How does a small helical protein grip a surface that is greasy in the middle and charged around the edge? That is the problem posed by this site on a DNA damage-inducible protein from Enterobacteriaceae. Leucines, isoleucines and tryptophans invite close packing, while the acidic and polar groups around them need partners to make up for any water the binder displaces.

The target sequence is: MRINITLDKEQKIGQQIVDAFQNELTRKVRCAFPTTRVTVKKGSVTGVELLGFDKESDREALDGILQEVWEDEGWR

The starting design, a 76-residue minibinder, is: SRLARKRRRFRRRLARRLRGVPGAERILRDFDRSADLAEDFLRRTGDAHIAGLILQVIPFEFHERAFAAVERARAQ

Predicted complex (target, then binder):
Amino acid sequence: MRINITLDKEQKIGQQIVDAFQNELTRKVRCAFPTTRVTVKKGSVTGVELLGFDKESDREALDGILQEVWEDEGWR
Amino acid sequence: SRLARKRRRFRRRLARRLRGVPGAERILRDFDRSADLAEDFLRRTGDAHIAGLILQVIPFEFHERAFAAVERARAQ
């Protein structure tokens, strides 16, 4: 299972914050999906790519995890 | 729709943070333009799950910009 996130480079997010987001998302995702690789990078267009997560229950779990990460500002 | 509800919730939260802050309206217009990308993705592909994930990433992109704008306003 793999999650690739591209953040819009025009928003000029600091690299430290990008790395913290990647680390926190990785930590939370691996609680439910232990072997998942997460990559967060800057690029031209905001995007999300998933490899795996084909079951609806997996997709619902991932949606909740991502929501927790951005709602919890303590990791930044 | 679920996507539209998520977008309204994120926008409302962003607008609350930017209340009274110089440049708030431009930041909100830029948010709307980015959120349109998620809705365009849904229209093109029919993949509501990935569209929702794209939309959840966008608030993170604008959180840093909003924080910087608030800090500049407070320094004045």

Every structure and outcome here comes from computation, and none has been measured.

The binder's third helix does most of the touching. Its I50, L53, I54 and V57 lie against the target's strands and an adjoining loop, while F60 sits among the target's L7, I13, I17, F21 and W75. The binder's first helix adds packing on the target's W70 and salt bridges to its D63, E71 and E73. Each trial makes replacements in the baseline, meaning the best design so far, and is compared with it.

Trial 1. Is the Q56R and V57S variant predicted to bind the target more strongly?

Result: No, it appears to bind far more weakly. Binder Q56 packs on the target's L66 and Q67, whereas arginine forms a salt bridge with target D63 and a hydrogen bond to Q67. Next door, valine rests on the target's I5 and T46, but serine only grazes T46 and V48. Lost nonpolar packing may outweigh the new charge pair, though the two replacements cannot be separated.

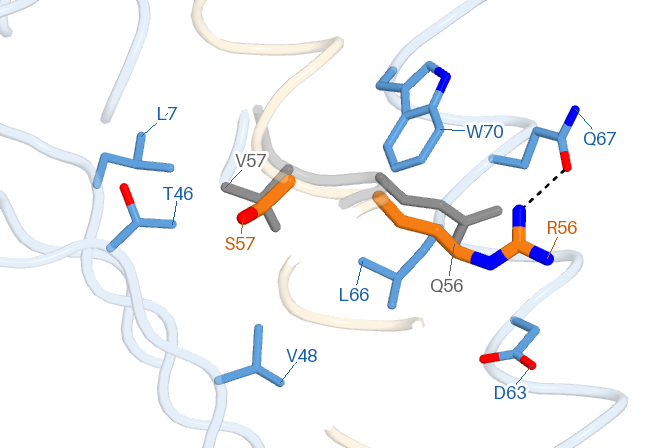
Q56R and V57S near target T46, V48, D63, L66 and Q67, with old side chains in gray, new ones in orange and target residues in blue. These views use one predicted model apiece and draw its polar contacts as dashes; the text follows the consensus of the predictions, so the two can differ.

Trial 2. Would H63D make the binder better?

Result: Probably not; the prediction looks unchanged. This third-helix histidine hydrogen-bonds to the target's E73 and R76. Aspartate swaps those bonds for a salt bridge with R76, apparently an even trade, so the baseline keeps histidine.

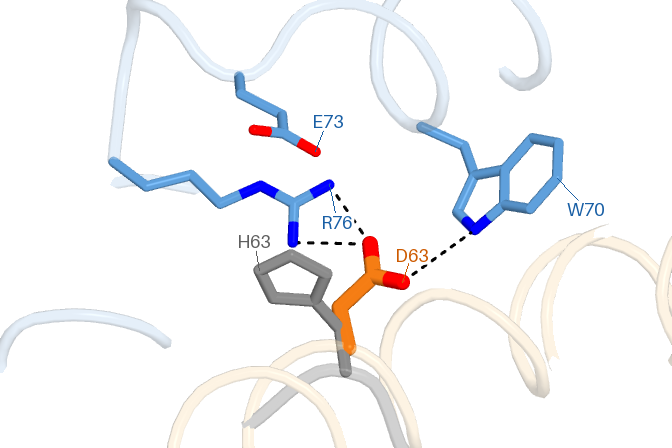
H63D beside target W70, E73 and R76.

Trial 3. If H49W were the only difference from the baseline, would predicted binding remain the same?

Result: Yes, about the same. Tryptophan keeps histidine's packing on target R59 and its hydrogen bond to that residue's backbone, and also reaches the target's L50 and L62. The added contact brings no clear benefit, and the replacement is not kept.

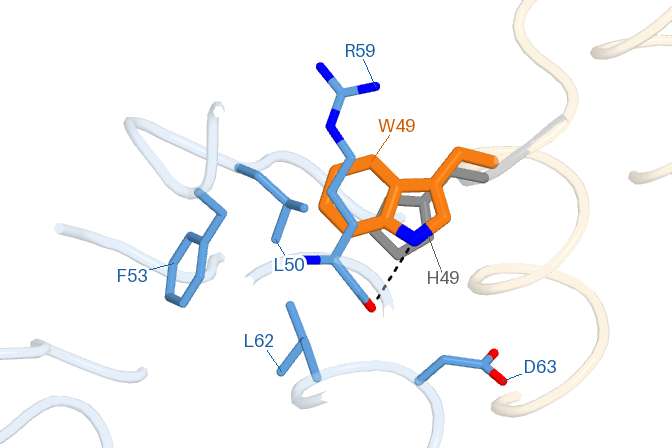
H49W with target L50, R59 and L62.

Trial 4. Does R9L tend to improve or spoil predicted binding?

Result: It seems to do neither. Arginine on the first helix pairs with the target's E71, while leucine finds no lasting partner. Binder R13 also loses its packing on target W70. Water competes well for surface charges, which may explain why this bridge is dispensable. The baseline stays.

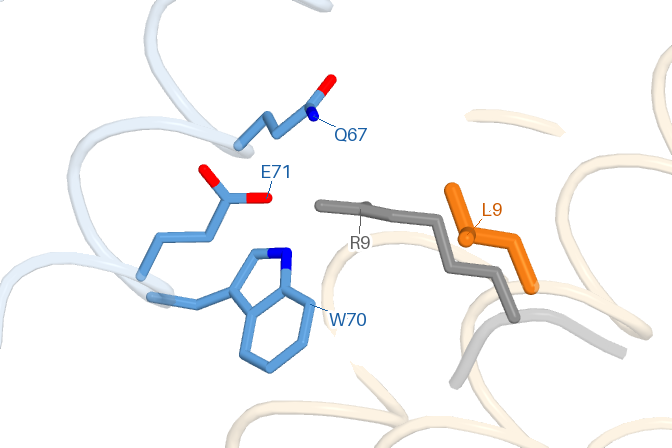
R9L near target Q67, W70 and E71.

Trial 5. Is the I50R and E64K variant expected to bind more tightly?

Result: No, it appears weaker. Binder I50 packs on the target's L50, but arginine merely brushes V48. Lysine at 64 keeps glutamate's contact with target I17 and adds one with R76, bringing two positive groups together. Binder H63 loses its hydrogen bond to that arginine. Either replacement could be responsible.

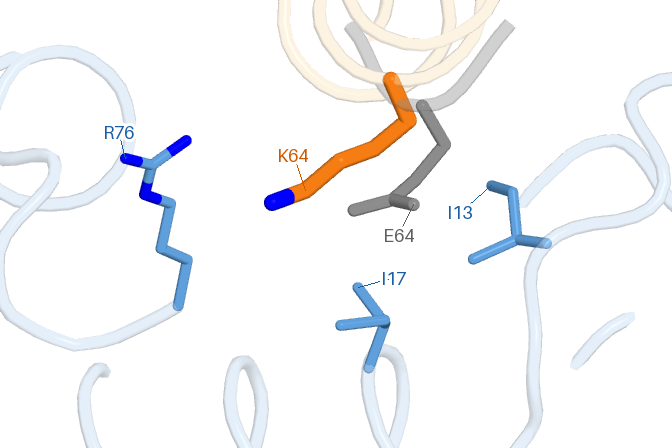
E64K with target I13, I17 and R76.

Trial 6. Would E64D make the binder better?

Result: Probably, yes, and by a large predicted margin. Glutamate leans on the target's I17, whereas aspartate, one carbon shorter, hydrogen-bonds to the backbone of target G14. Binder V57 gains packing on the target's L7 and V48, and binder H63 on I17, although two first-helix salt bridges disappear. The shorter acid may let the third helix settle more snugly in this design. E64D enters the baseline.

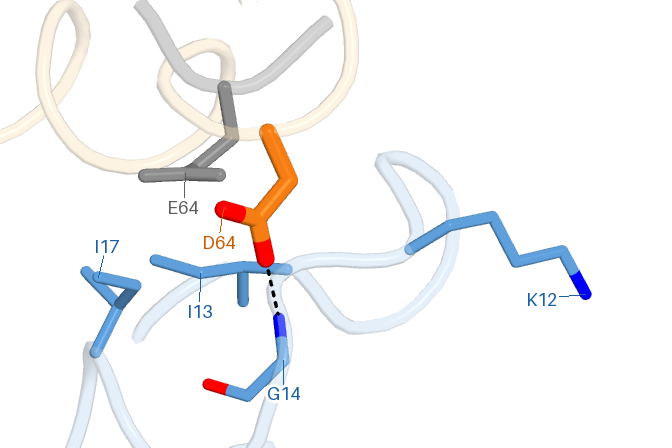
E64D beside target K12, I13, G14 and I17.

Trial 7. With I54Y and E61R together, would predicted binding remain the same?

Result: No, it would fall sharply. In the baseline, binder I54 packs on the target's G47 and V48. Binder E61 lies against target L7 and Q11 and hydrogen-bonds to T46 and the backbone of D8. The variant has no reliably predicted placement, so its contacts cannot be read. Either larger side chain might crowd the site, and arginine cannot accept hydrogen bonds as glutamate does.

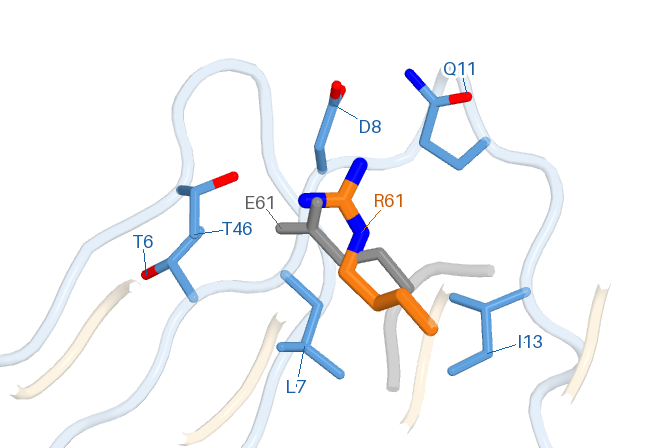
E61R near target L7, D8, Q11 and T46, with the variant laid onto the earlier design's pose.

Trial 8. Does H63R tend to help or harm modelled binding?

Result: It harms it greatly. Histidine now packs on the target's I17 and R76, while arginine packs on E73 instead. The binder also loses D64's bond to target G14 and V57's contacts with target L7 and V48. A long positive side chain near the target's R76 may shift the helix, which would fit with aspartate being tolerated here earlier.

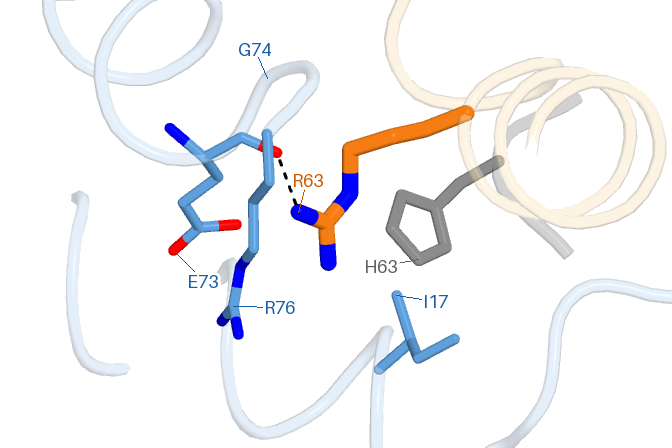
H63R among target I17, E73 and R76.

Trial 9. Is the F60I and E61V variant predicted to bind more strongly?

Result: No, it appears far weaker. Isoleucine at 60 still touches the target's F21, W70 and W75 but loses V69. Valine at 61 packs on target L7, Q11 and I13, yet cannot make glutamate's hydrogen bonds to D8 and T46. Both a less well filled pocket and missing polar bonds are plausible causes.

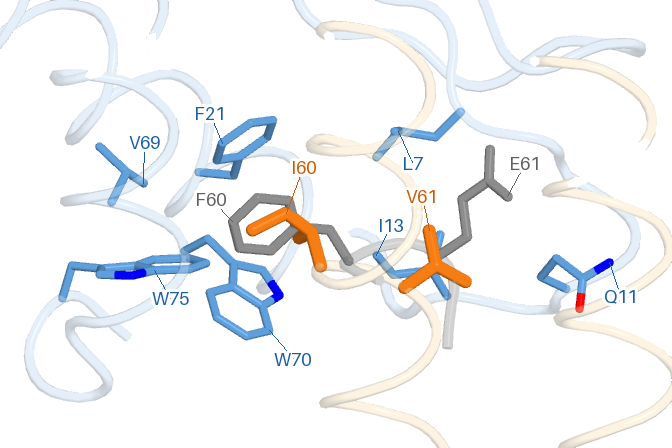
F60I and E61V with target L7, Q11, F21, V69, W70 and W75.

Trial 10. Would D64E and F67R make the binder better?

Result: Probably, yes; predicted binding improves. The restored glutamate gives up the bond to target G14, but packs on I17 and forms a salt bridge with R76. At binder position 67, phenylalanine has no consistent contact, whereas arginine pairs with the target's E73, despite lying near the positive R76. The two new residues seem to complement this oppositely charged target pair. Both enter the baseline.

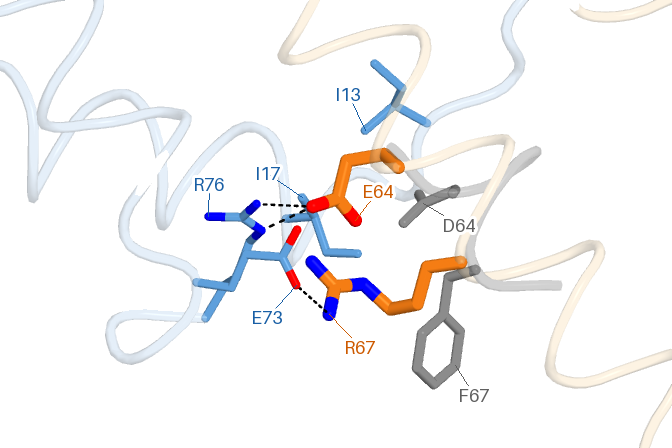
D64E and F67R near target I17, E73 and R76, with the old binder laid onto the new pose.

Trial 11. If R65Q were the only change, would predicted binding hold steady?

Result: No, it would drop a long way. Both side chains hydrogen-bond to the target's Q11, so the local contact does not explain this. Farther off, binder F10, R13 and L53 lose packing on the target's Q67, E71 and L62, respectively. Arginine's positive charge may matter on a target with so many acidic groups.

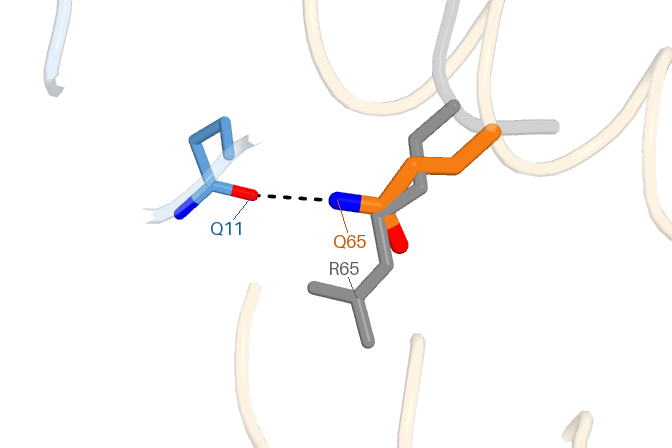
R65Q beside target Q11.

Trial 12. Does R65N tend to improve or spoil predicted binding?

Result: It spoils it badly. Asparagine also keeps the bond to target Q11, but binder L53 and V57 come away from target L66, and binder I58 from T46. With a second neutral amide faring poorly, arginine's charge or reach looks more important than that one bond suggests.

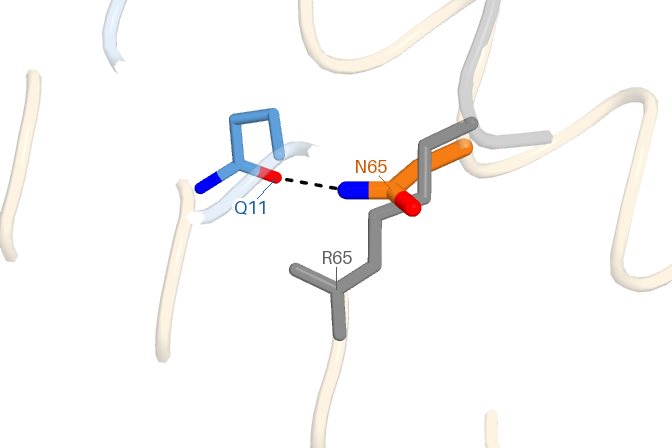
R65N beside target Q11.

Trial 13. Is the Q56E and E61Q variant expected to bind more strongly?

Result: No, it appears much weaker. Binder Q56 now hydrogen-bonds to the target's D63, Q67 and W70. Glutamate keeps only W70 as a hydrogen-bond partner and puts a negative charge near D63. Glutamine at 61 preserves the bonds to target D8 and T46, but loses packing on I13 and T46. Repulsion at 56 is a reasonable suspect, though it is not tested alone.

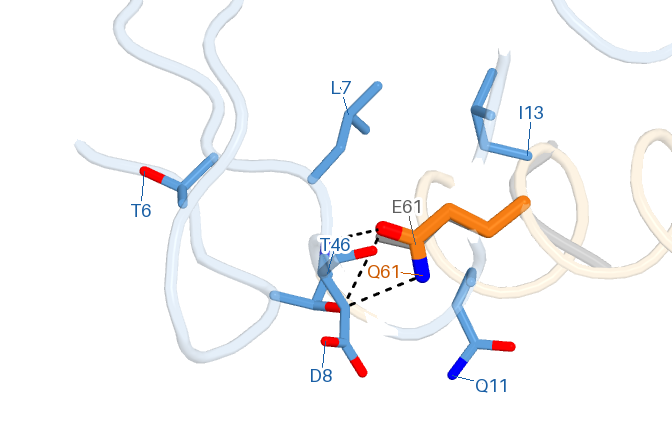
E61Q with target L7, D8, Q11, I13 and T46.

Trial 14. Would R13I and R65Q make the binder better?

Result: Probably not; the prediction looks far worse. Isoleucine on the first helix keeps arginine's packing on target W70 but loses its salt bridge to E71, which binder R9 takes over. Glutamine at 65 still bonds to target Q11. Since R65Q alone is already very costly, this says little about R13I.

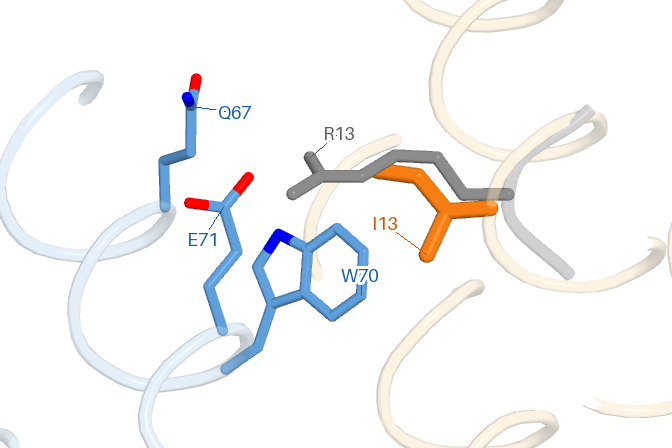
R13I near target Q67, W70 and E71.

Trial 15. With L53V and H63Y, would modelled binding remain the same?

Result: No, it would decrease steeply. Binder L53 spans the target's V48, L50, L62, D63 and L66, and the shorter valine reaches only V48. Tyrosine at 63 packs on target W70, as histidine does in this baseline. The contacts point toward the lost leucine, without clearing the tyrosine.

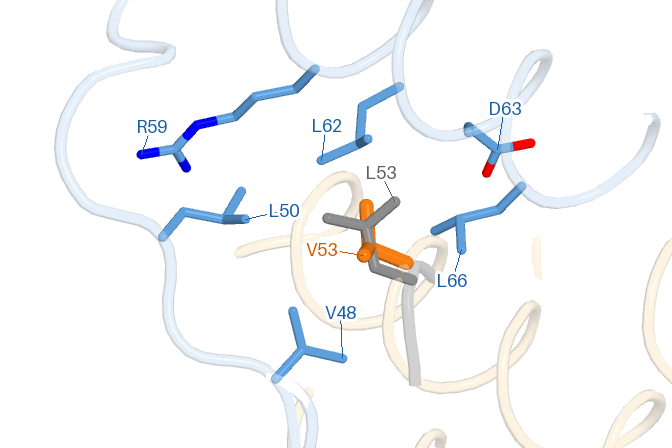
L53V among target V48, L50, L62, D63 and L66.

Trial 16. Do L53I and F60G tend to strengthen or weaken predicted binding?

Result: They weaken it severely, and the model cannot place the variant with confidence. Glycine removes the ring that packs on the target's L7, I17, F21, W75 and R76, and it also tends to destabilize helices. Isoleucine branches closer to the backbone than leucine and may fit the patch around target V48 differently. Their separate costs are unknown.

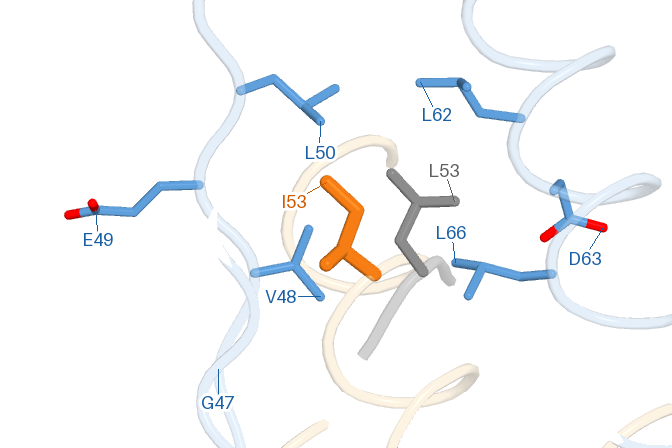
L53I near target V48, L50, L62 and L66, with the variant laid onto the earlier design's pose.

Trial 17. Is the H49Y and F60K variant predicted to bind more tightly?

Result: No, it appears far weaker, with no dependable docked structure. Tyrosine replaces a histidine resting on target R59, while lysine would bring a charge into phenylalanine's largely nonpolar pocket. Tryptophan is tolerated at 49 in an earlier baseline, so the lysine is the likelier cause.

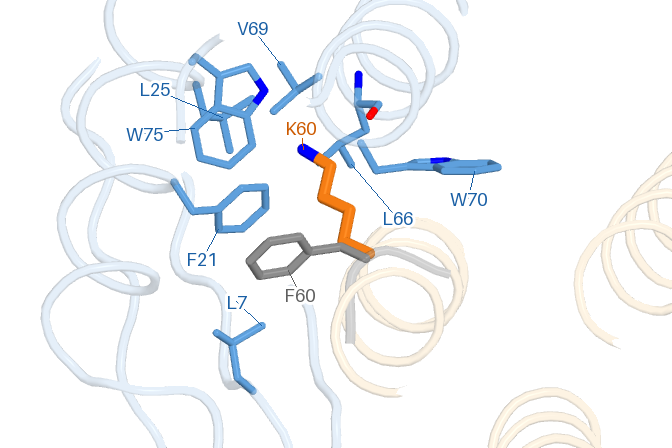
F60K near target L7, F21, W70 and W75, with the variant laid onto the earlier design's pose.

Trial 18. Would R17M and R65T make the binder better?

Result: Probably not; predicted binding looks much worse. Methionine loses the first-helix salt bridge to target E73 and makes no stable contact of its own. Threonine keeps the hydrogen bond to target Q11. The outcome matches the other losses of R65, although R17M may contribute.

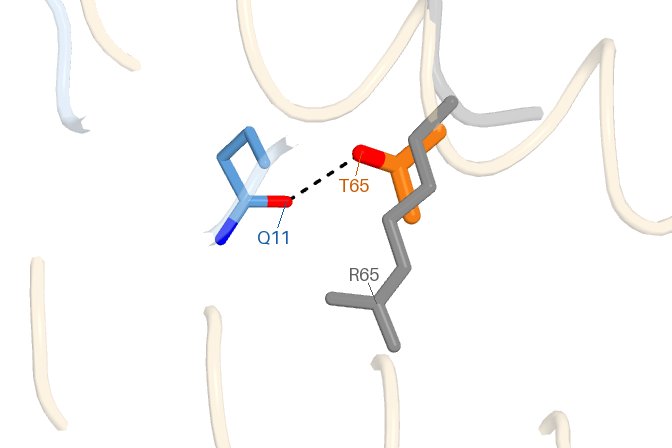
R65T beside target Q11.

The best design overall is the one from trial 10: SRLARKRRRFRRRLARRLRGVPGAERILRDFDRSADLAEDFLRRTGDAHIAGLILQVIPFEFHERARAAVERARAQ

Its interface is confidently modelled, and it is predicted to bind far better than the start. Because position 64 has returned to glutamate, F67R is the only net change, so that gain over the start belongs to the new arginine.

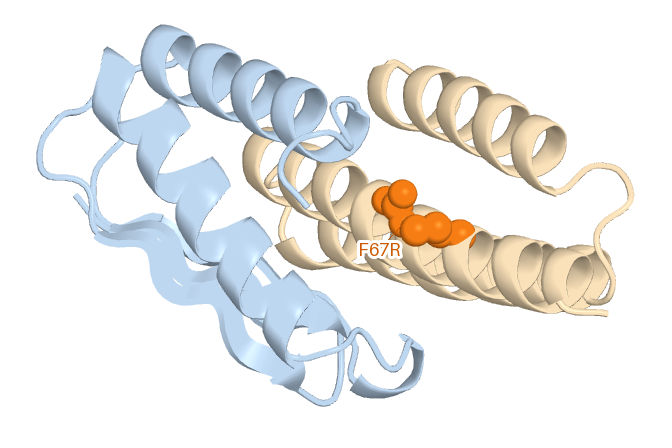
The final complex, with the target in pale blue, the binder in pale orange and the side chain that differs from the start as orange spheres.

So what does this target want? The predictions favor a helix with a well-fitted nonpolar face: F60 in the pocket around the target's F21 and W75, L53 across its V48, L62 and L66, and I50, I54 and V57 alongside. They favor hydrogen-bonding partners next to that face, with binder Q56 meeting target D63, Q67 and W70, and binder E61 meeting T46 and the backbone of D8. All of these positions are changed only in paired replacements, so their individual importance is inferred.

At the rim, the predictions favor arginine at binder position 67, facing target E73, and arginine at 65, even though neutral side chains make the same hydrogen bond. Position 64 suits an acid: aspartate does better alongside F67, and glutamate serves in the best design. Binder positions 9 and 49 look more forgiving. The changes to avoid are shrinking or charging the nonpolar face, putting arginine at binder position 63 and, more tentatively, placing an acid beside the target's D63.